# Side-chain edits in a minibinder against a glutathione-dependent formaldehyde-activating enzyme

The starting design is a 75-residue minibinder that uses two helices to engage a largely loop-formed surface of a glutathione-dependent formaldehyde-activating enzyme from Pseudomonadota. None of the binders was made or assayed, and all structures and outcomes are computed.

Target sequence, possibly a single domain: MSHSGNCLCGGVRYVLRGELGPITLCHCSQCRKAQGGAAAAVSPVCTAEFEITQGRDLLRAWESSPGKERVFCGRCGSPLYSRRVAETDFPRLRIGSLDAPVGPRPMSSSAARPTGT

Starting design: GIIIIIKIIKTIKIIRKLERKKRKIRNKAYKLMAEGDSKENKRKIRKKARKVRKLIKRLRRNERILRILIRILLN

On binder helix 1, Ala29, Tyr30 and Met33 gather around target Phe90, while Lys22 and Arg26 pair with target glutamates. Helix 2 sets Ile45 and Ala49 against the same phenylalanine, Val52 against target Cys46, Arg53 against target Asp89, and Ile56 against target Ala48 and Glu49. Each candidate is built from, and compared with, the best design so far, called the incumbent.

## Helix 1 and the loops around target Phe90

Introducing Y30H+R53K into the binder decreases its predicted affinity. Binder His30 retains much of the tyrosine's ring contact but loses target Leu20 and the hydrogen bonds to the backbone of target Glu19 and Pro44. On helix 2, Lys53 rests against target Ala48 instead of pairing with Asp89. The shorter reach of histidine is a plausible cause, although the edits are not separated here.

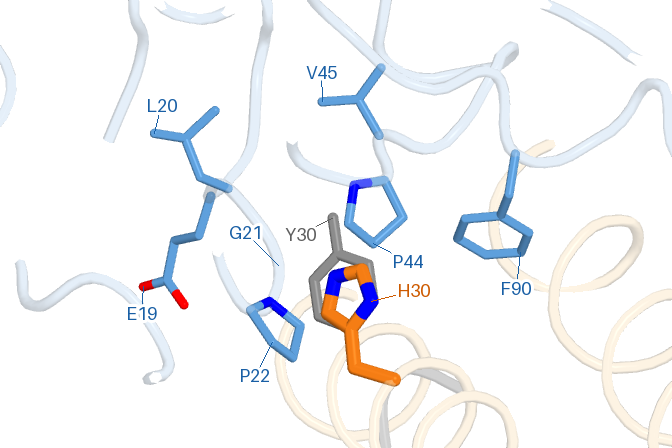
Y30H beside target Glu19, Pro44 and Phe90, with the old side chain in gray, the new one in orange and target residues in blue. Each close-up shows one of several predicted models, with close polar atoms joined by dashes; the description keeps to bonds found in a majority of the models.

Where K22M is made, the modelled affinity slips. Binder Lys22 forms a salt bridge with target Glu49 and a hydrogen bond to the backbone of target Arg17. Methionine, similar in length but uncharged, does neither and only grazes Glu49. Binder Tyr30 also loses its bond to target Pro44. The lysine's amino group seems to help hold the helix in place.

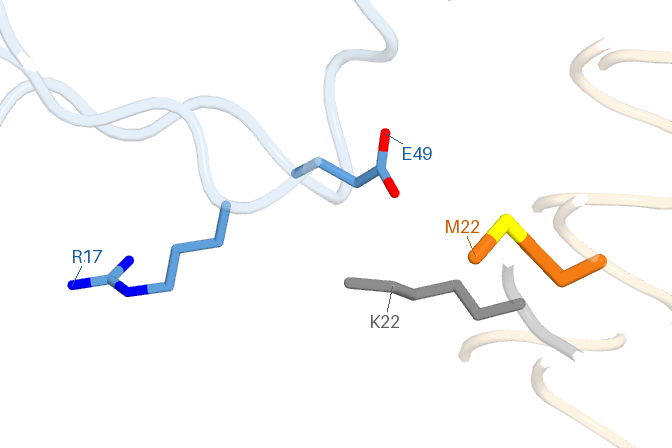
K22M with target Arg17 and Glu49.

The expected result of A29P+R53M is a large loss in affinity. No reliable binding arrangement emerges, so the new contacts cannot be read. Proline replaces a binder alanine that touches target Phe90 and may distort helix 1, while methionine removes the charge that pairs with target Asp89. Either could contribute.

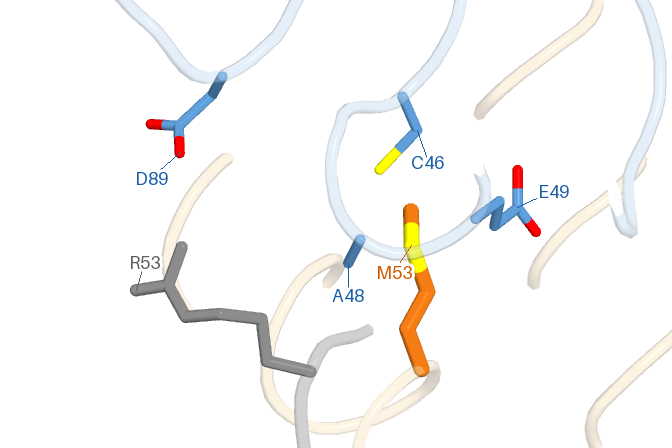
R53M, overlaid on the incumbent's pose, near target Cys46, Ala48, Glu49 and Asp89.

A29Y appears strongly detrimental to predicted binding. The model again cannot place the binder with confidence, this time after a single edit. Binder Ala29 presents only a methyl group to target Phe90, and a tyrosine ring probably does not fit in that space. The starting design remains the incumbent.

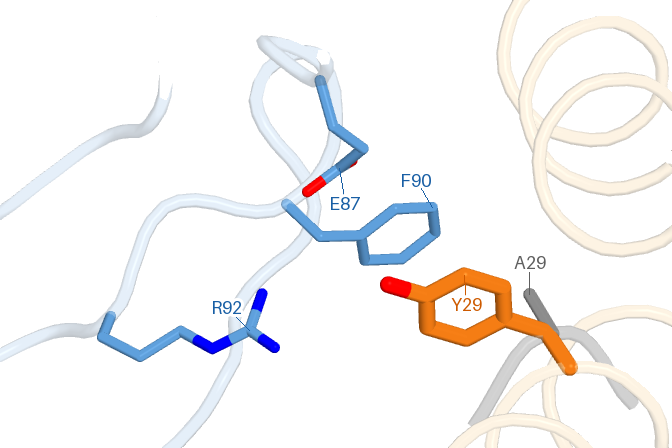
A29Y with target Glu87, Phe90 and Arg92.

## Helix 2 along the target surface

With the incumbent as the baseline, V52I raises the predicted affinity. Binder Val52 contacts target Cys46; isoleucine keeps that contact and also reaches target Glu49. The extra carbon probably fills a little unused space while preserving the branched, nonpolar character of the position. V52I is carried forward.

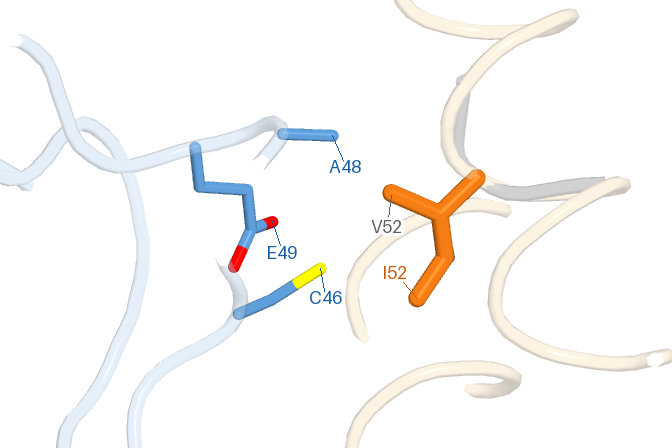
V52I with target Cys46, Ala48 and Glu49.

All told, the I56F variant is expected to bind about as strongly as the incumbent. The phenyl ring leaves target Ala48 and Glu49 to lie against target Arg17, and binder Arg53 picks up the Ala48 contact. The exchange seems roughly even, and the edit is not retained.

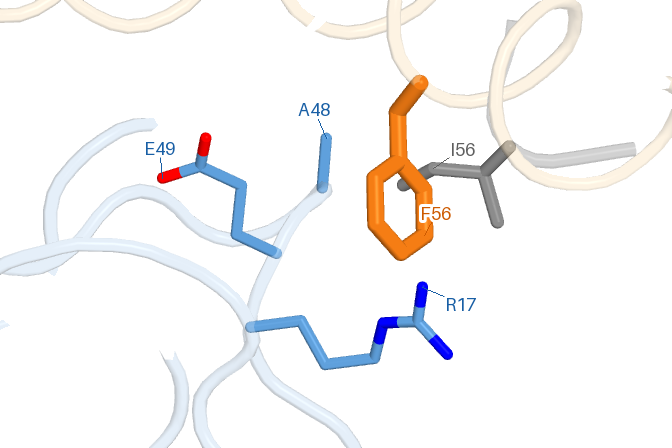
I56F with target Arg17, Ala48 and Glu49.

Introducing K42E lowers the computed affinity. In the incumbent, binder Lys42 lies along target Glu87 and forms a salt bridge with it. Glutamate finds another partner, target Arg84, but gives up Glu87. The new pair evidently does not compensate, perhaps because it brings a negative charge to an acidic loop.

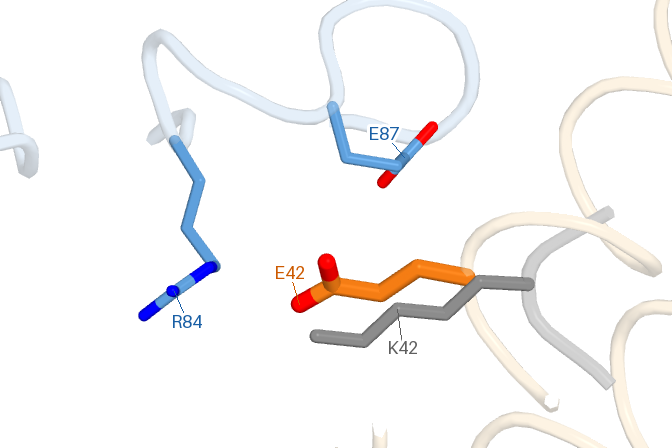
K42E with target Arg84 and Glu87.

Where R53K is made alone, the predicted affinity is essentially preserved. Binder Lys53 maintains the salt bridge to target Asp89, so either basic residue serves, and the incumbent stands. This points toward Y30H as the costly part of the earlier pair, although that candidate lacked Ile52 and its lysine sat differently.

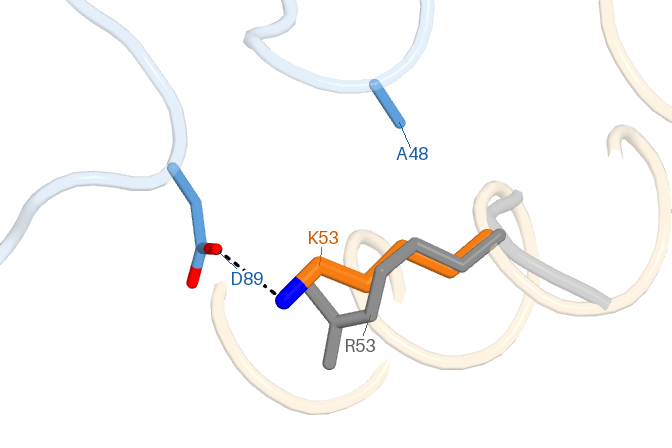
R53K with target Ala48 and Asp89.

## The target-facing side of helix 1

R26Y probably makes no real difference to affinity in the model. Binder Arg26 forms salt bridges with target Glu19 and Glu49. Tyrosine instead hydrogen-bonds to Glu49 and lays its ring against target Cys46 and Phe90, while binder Lys22 and Tyr30 lose their bonds to the backbone of target Arg17 and Glu19, respectively. Added packing may offset the lost polar contacts. Arg26 is kept.

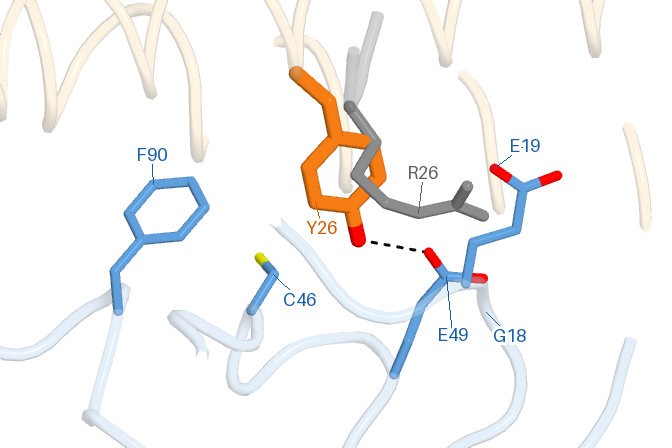
R26Y with target Glu19, Cys46, Glu49 and Phe90.

A29D+Y30F appears highly unfavorable for computed binding. Binder Phe30 preserves the ring contacts but, lacking a hydroxyl, loses the hydrogen bonds to the backbone of target Glu19 and Pro44. Asp29 still meets target Phe90, placing a charge against a nonpolar ring, and binder Lys42 parts from target Glu87. Both edits are plausible liabilities, and their shares are unresolved.

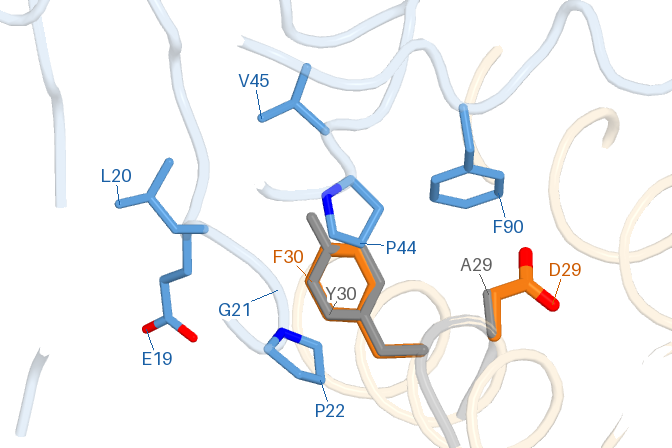
Y30F and A29D with target Glu19, Leu20, Pro22, Pro44 and Phe90.

Relative to the incumbent, R23E+A29F sharply lowers the predicted affinity. The complex is too uncertain for contacts to be assigned. Binder Arg23 normally touches target Glu19, which would tend to repel a glutamate. Phe29 puts a ring where tyrosine alone was poorly tolerated, so crowding at target Phe90 could be explanation enough.

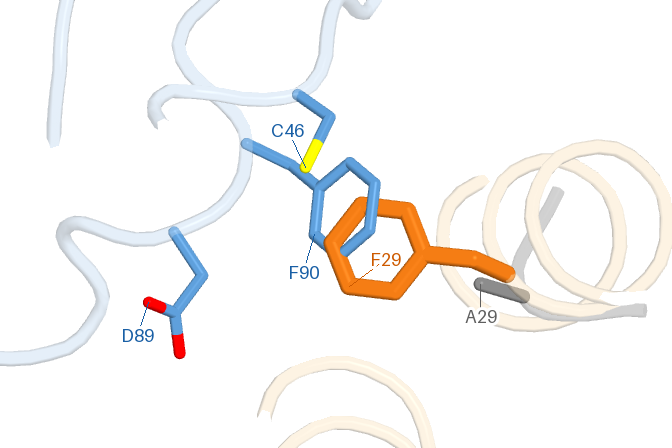
A29F, overlaid on the incumbent's pose, near target Cys46, Asp89 and Phe90.

## Helix 2 beside target Ala48 and Asp89

All told, the R53A+I56V variant is predicted to bind more strongly. Binder Ala53 gives up the salt bridge to target Asp89 and only brushes target Ala48, while Val56 keeps Ala48 but releases Glu49. Farther along the helix, binder Glu63 gains a salt bridge to target Arg17. Smaller side chains may let the helix settle better, but the contacts do not clearly explain the gain, and neither edit can be credited alone. Both join V52I in the incumbent.

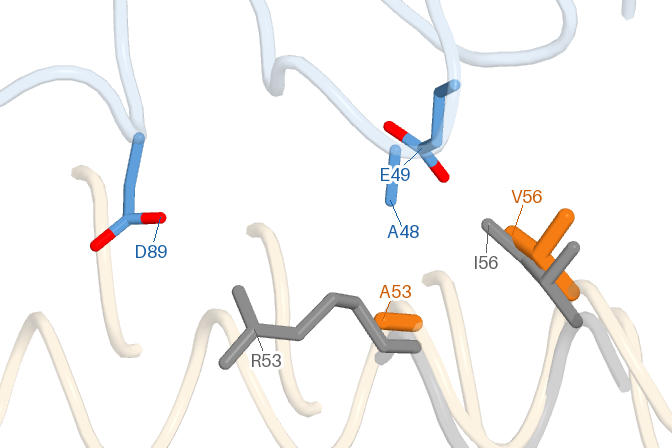
I56V and R53A with target Ala48, Glu49 and Asp89.

Introducing A49L greatly decreases the modelled affinity. Binder Ala49 sits against target Asp89; leucine holds that contact and extends to target Cys46. The added contact does not account for the loss. One inference is that the helix approaches too closely here to accommodate a bulky side chain comfortably.

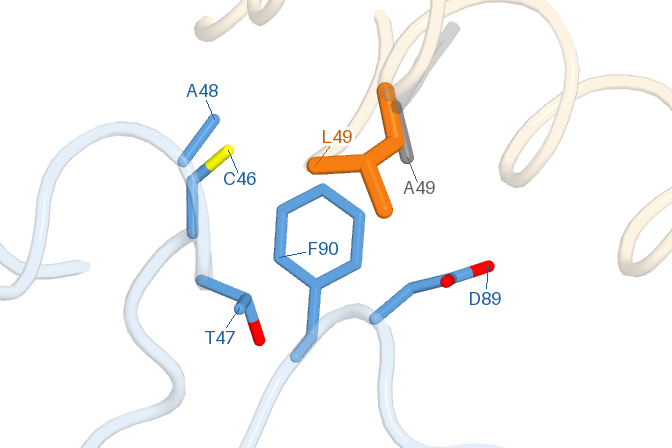
A49L with target Cys46, Ala48, Asp89 and Phe90.

Where R46Y+V56R is made, the expected affinity holds about level. Binder position 46 only skims target Asp89, whether arginine or tyrosine. Arg56 moves from target Ala48 to target Arg17, bringing like charges together, and binder Glu63 loses its salt bridge there. A new pairing of binder Arg50 with Asp89 may compensate. Neither edit is adopted.

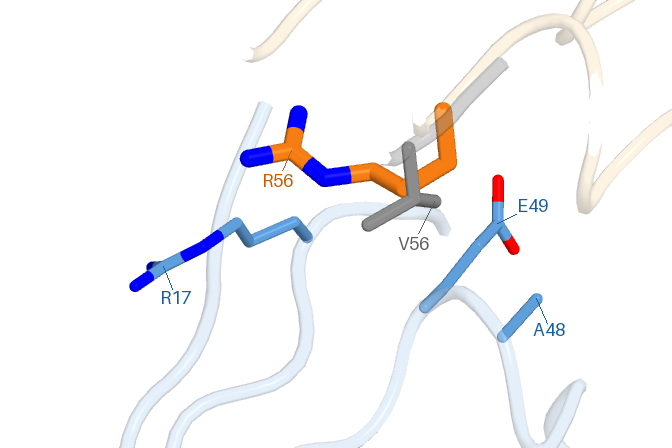
V56R with target Arg17, Ala48 and Glu49.

The prediction for A49R is a probable loss in affinity. Binder Arg49 forms a salt bridge with target Asp89 and reaches target Cys46 and Ala48. Across the interface, however, binder Tyr30 loses target Leu20 and its hydrogen bond to Pro44. As with leucine, bulk seems to be the problem; arginine's flexibility and complementary charge may explain the smaller penalty.

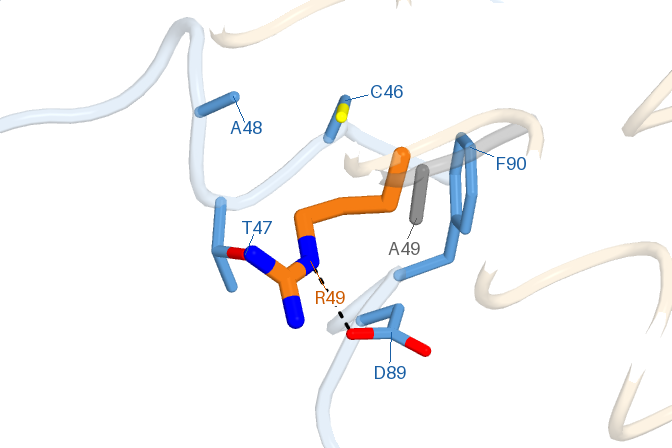
A49R with target Cys46, Ala48, Asp89 and Phe90.

V56N appears detrimental to binding in the model. Binder Asn56 exchanges valine's nonpolar contact with target Ala48 for a hydrogen bond to that residue's backbone, and the pairing of binder Glu63 with target Arg17 disappears. The bond may not repay the cost of removing water from the amide. Even arginine has a nonpolar stem to pack with, which asparagine largely lacks.

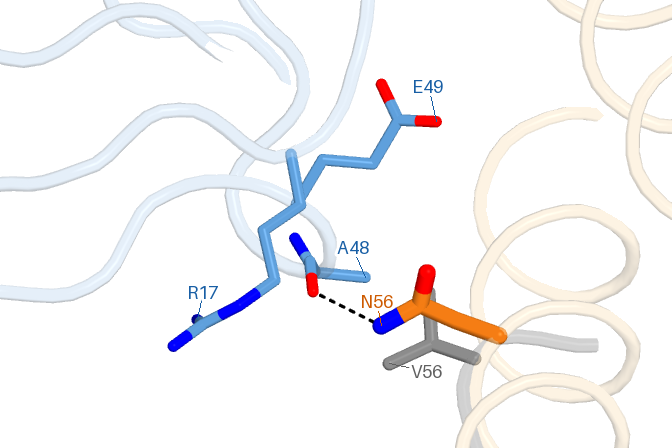
V56N with target Arg17, Ala48 and Glu49.

## The charged margins of the interface

With the incumbent as the baseline, R26H+I45Y markedly lowers the computed affinity. Binder His26 hydrogen-bonds to target Glu49 but loses the arginine's salt bridges, and binder Lys22 and Tyr30 lose backbone bonds to target Arg17 and Glu19. Tyr45 stays on target Phe90 and extends to Glu87. Because R26Y tolerated similar polar losses, histidine's lack of compensating packing or crowding by Tyr45 may be responsible.

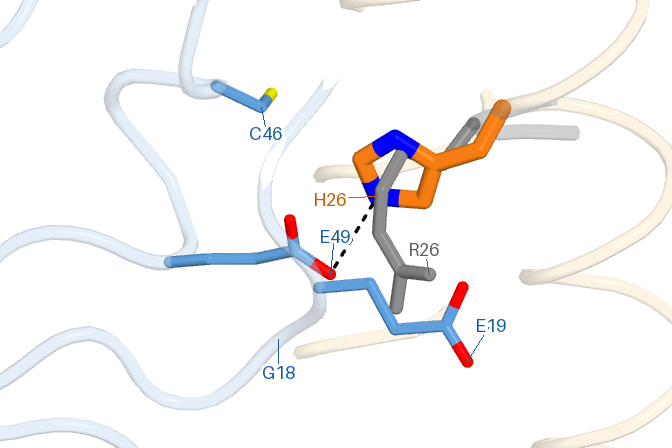
R26H with target Gly18, Glu19, Cys46 and Glu49.

All told, the E63D variant is predicted to bind much like the incumbent, which stays in place. The shorter binder Asp63 no longer pairs with target Arg17 and finds no other stable partner. That salt bridge therefore seems to contribute little, making it an unlikely explanation for the gain from R53A+I56V or the loss from V56N.

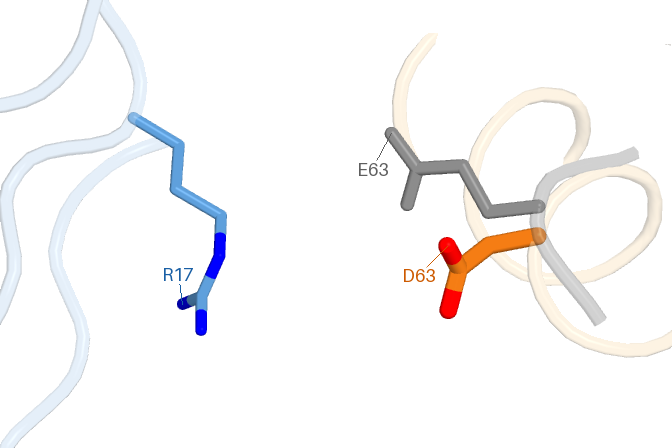
E63D with target Arg17.

## The resulting complex

The best design overall carries V52I+R53A+I56V, all on helix 2. Its interface is modelled with confidence, and it is predicted to bind far better than the starting design.

Final design: GIIIIIKIIKTIKIIRKLERKKRKIRNKAYKLMAEGDSKENKRKIRKKARKIAKLVKRLRRNERILRILIRILLN

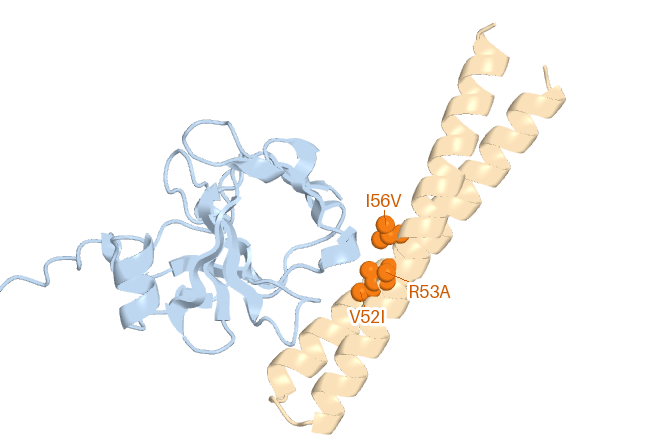
The final complex, with the target in pale blue, the binder in pale orange and the side chains changed by V52I, R53A and I56V as orange spheres.

## What the target wants from a binder

The predictions favor a close-fitting core around target Phe90 and Pro44. Binder Tyr30 supplies both ring packing and backbone hydrogen bonds, and both candidates replacing it fare worse, though each carries a second edit. Binder Met33 and Ile45 add nonpolar contact, but their individual contributions are untested. Binder positions 29 and 49 do best as alanine, and larger residues there are best avoided even when they offer new contacts.

Around this core, the predictions favor positive charge facing the acidic loops, particularly binder Lys22 at target Glu49 and binder Lys42 at target Glu87. Neutralizing the former or reversing the latter is unfavorable. Binder position 26 accepts arginine or tyrosine, and the salt bridges from binder positions 53 and 63 appear dispensable.

Along target Cys46, Ala48 and Glu49, the favored combination is binder Ile52 with the compact pair Ala53 and Val56. Position 56 can accommodate larger residues that turn toward target Arg17, but the short, polar asparagine is disfavored. Throughout, the predictions favor side chains that fit the available space over those that merely add a hydrogen bond or salt bridge.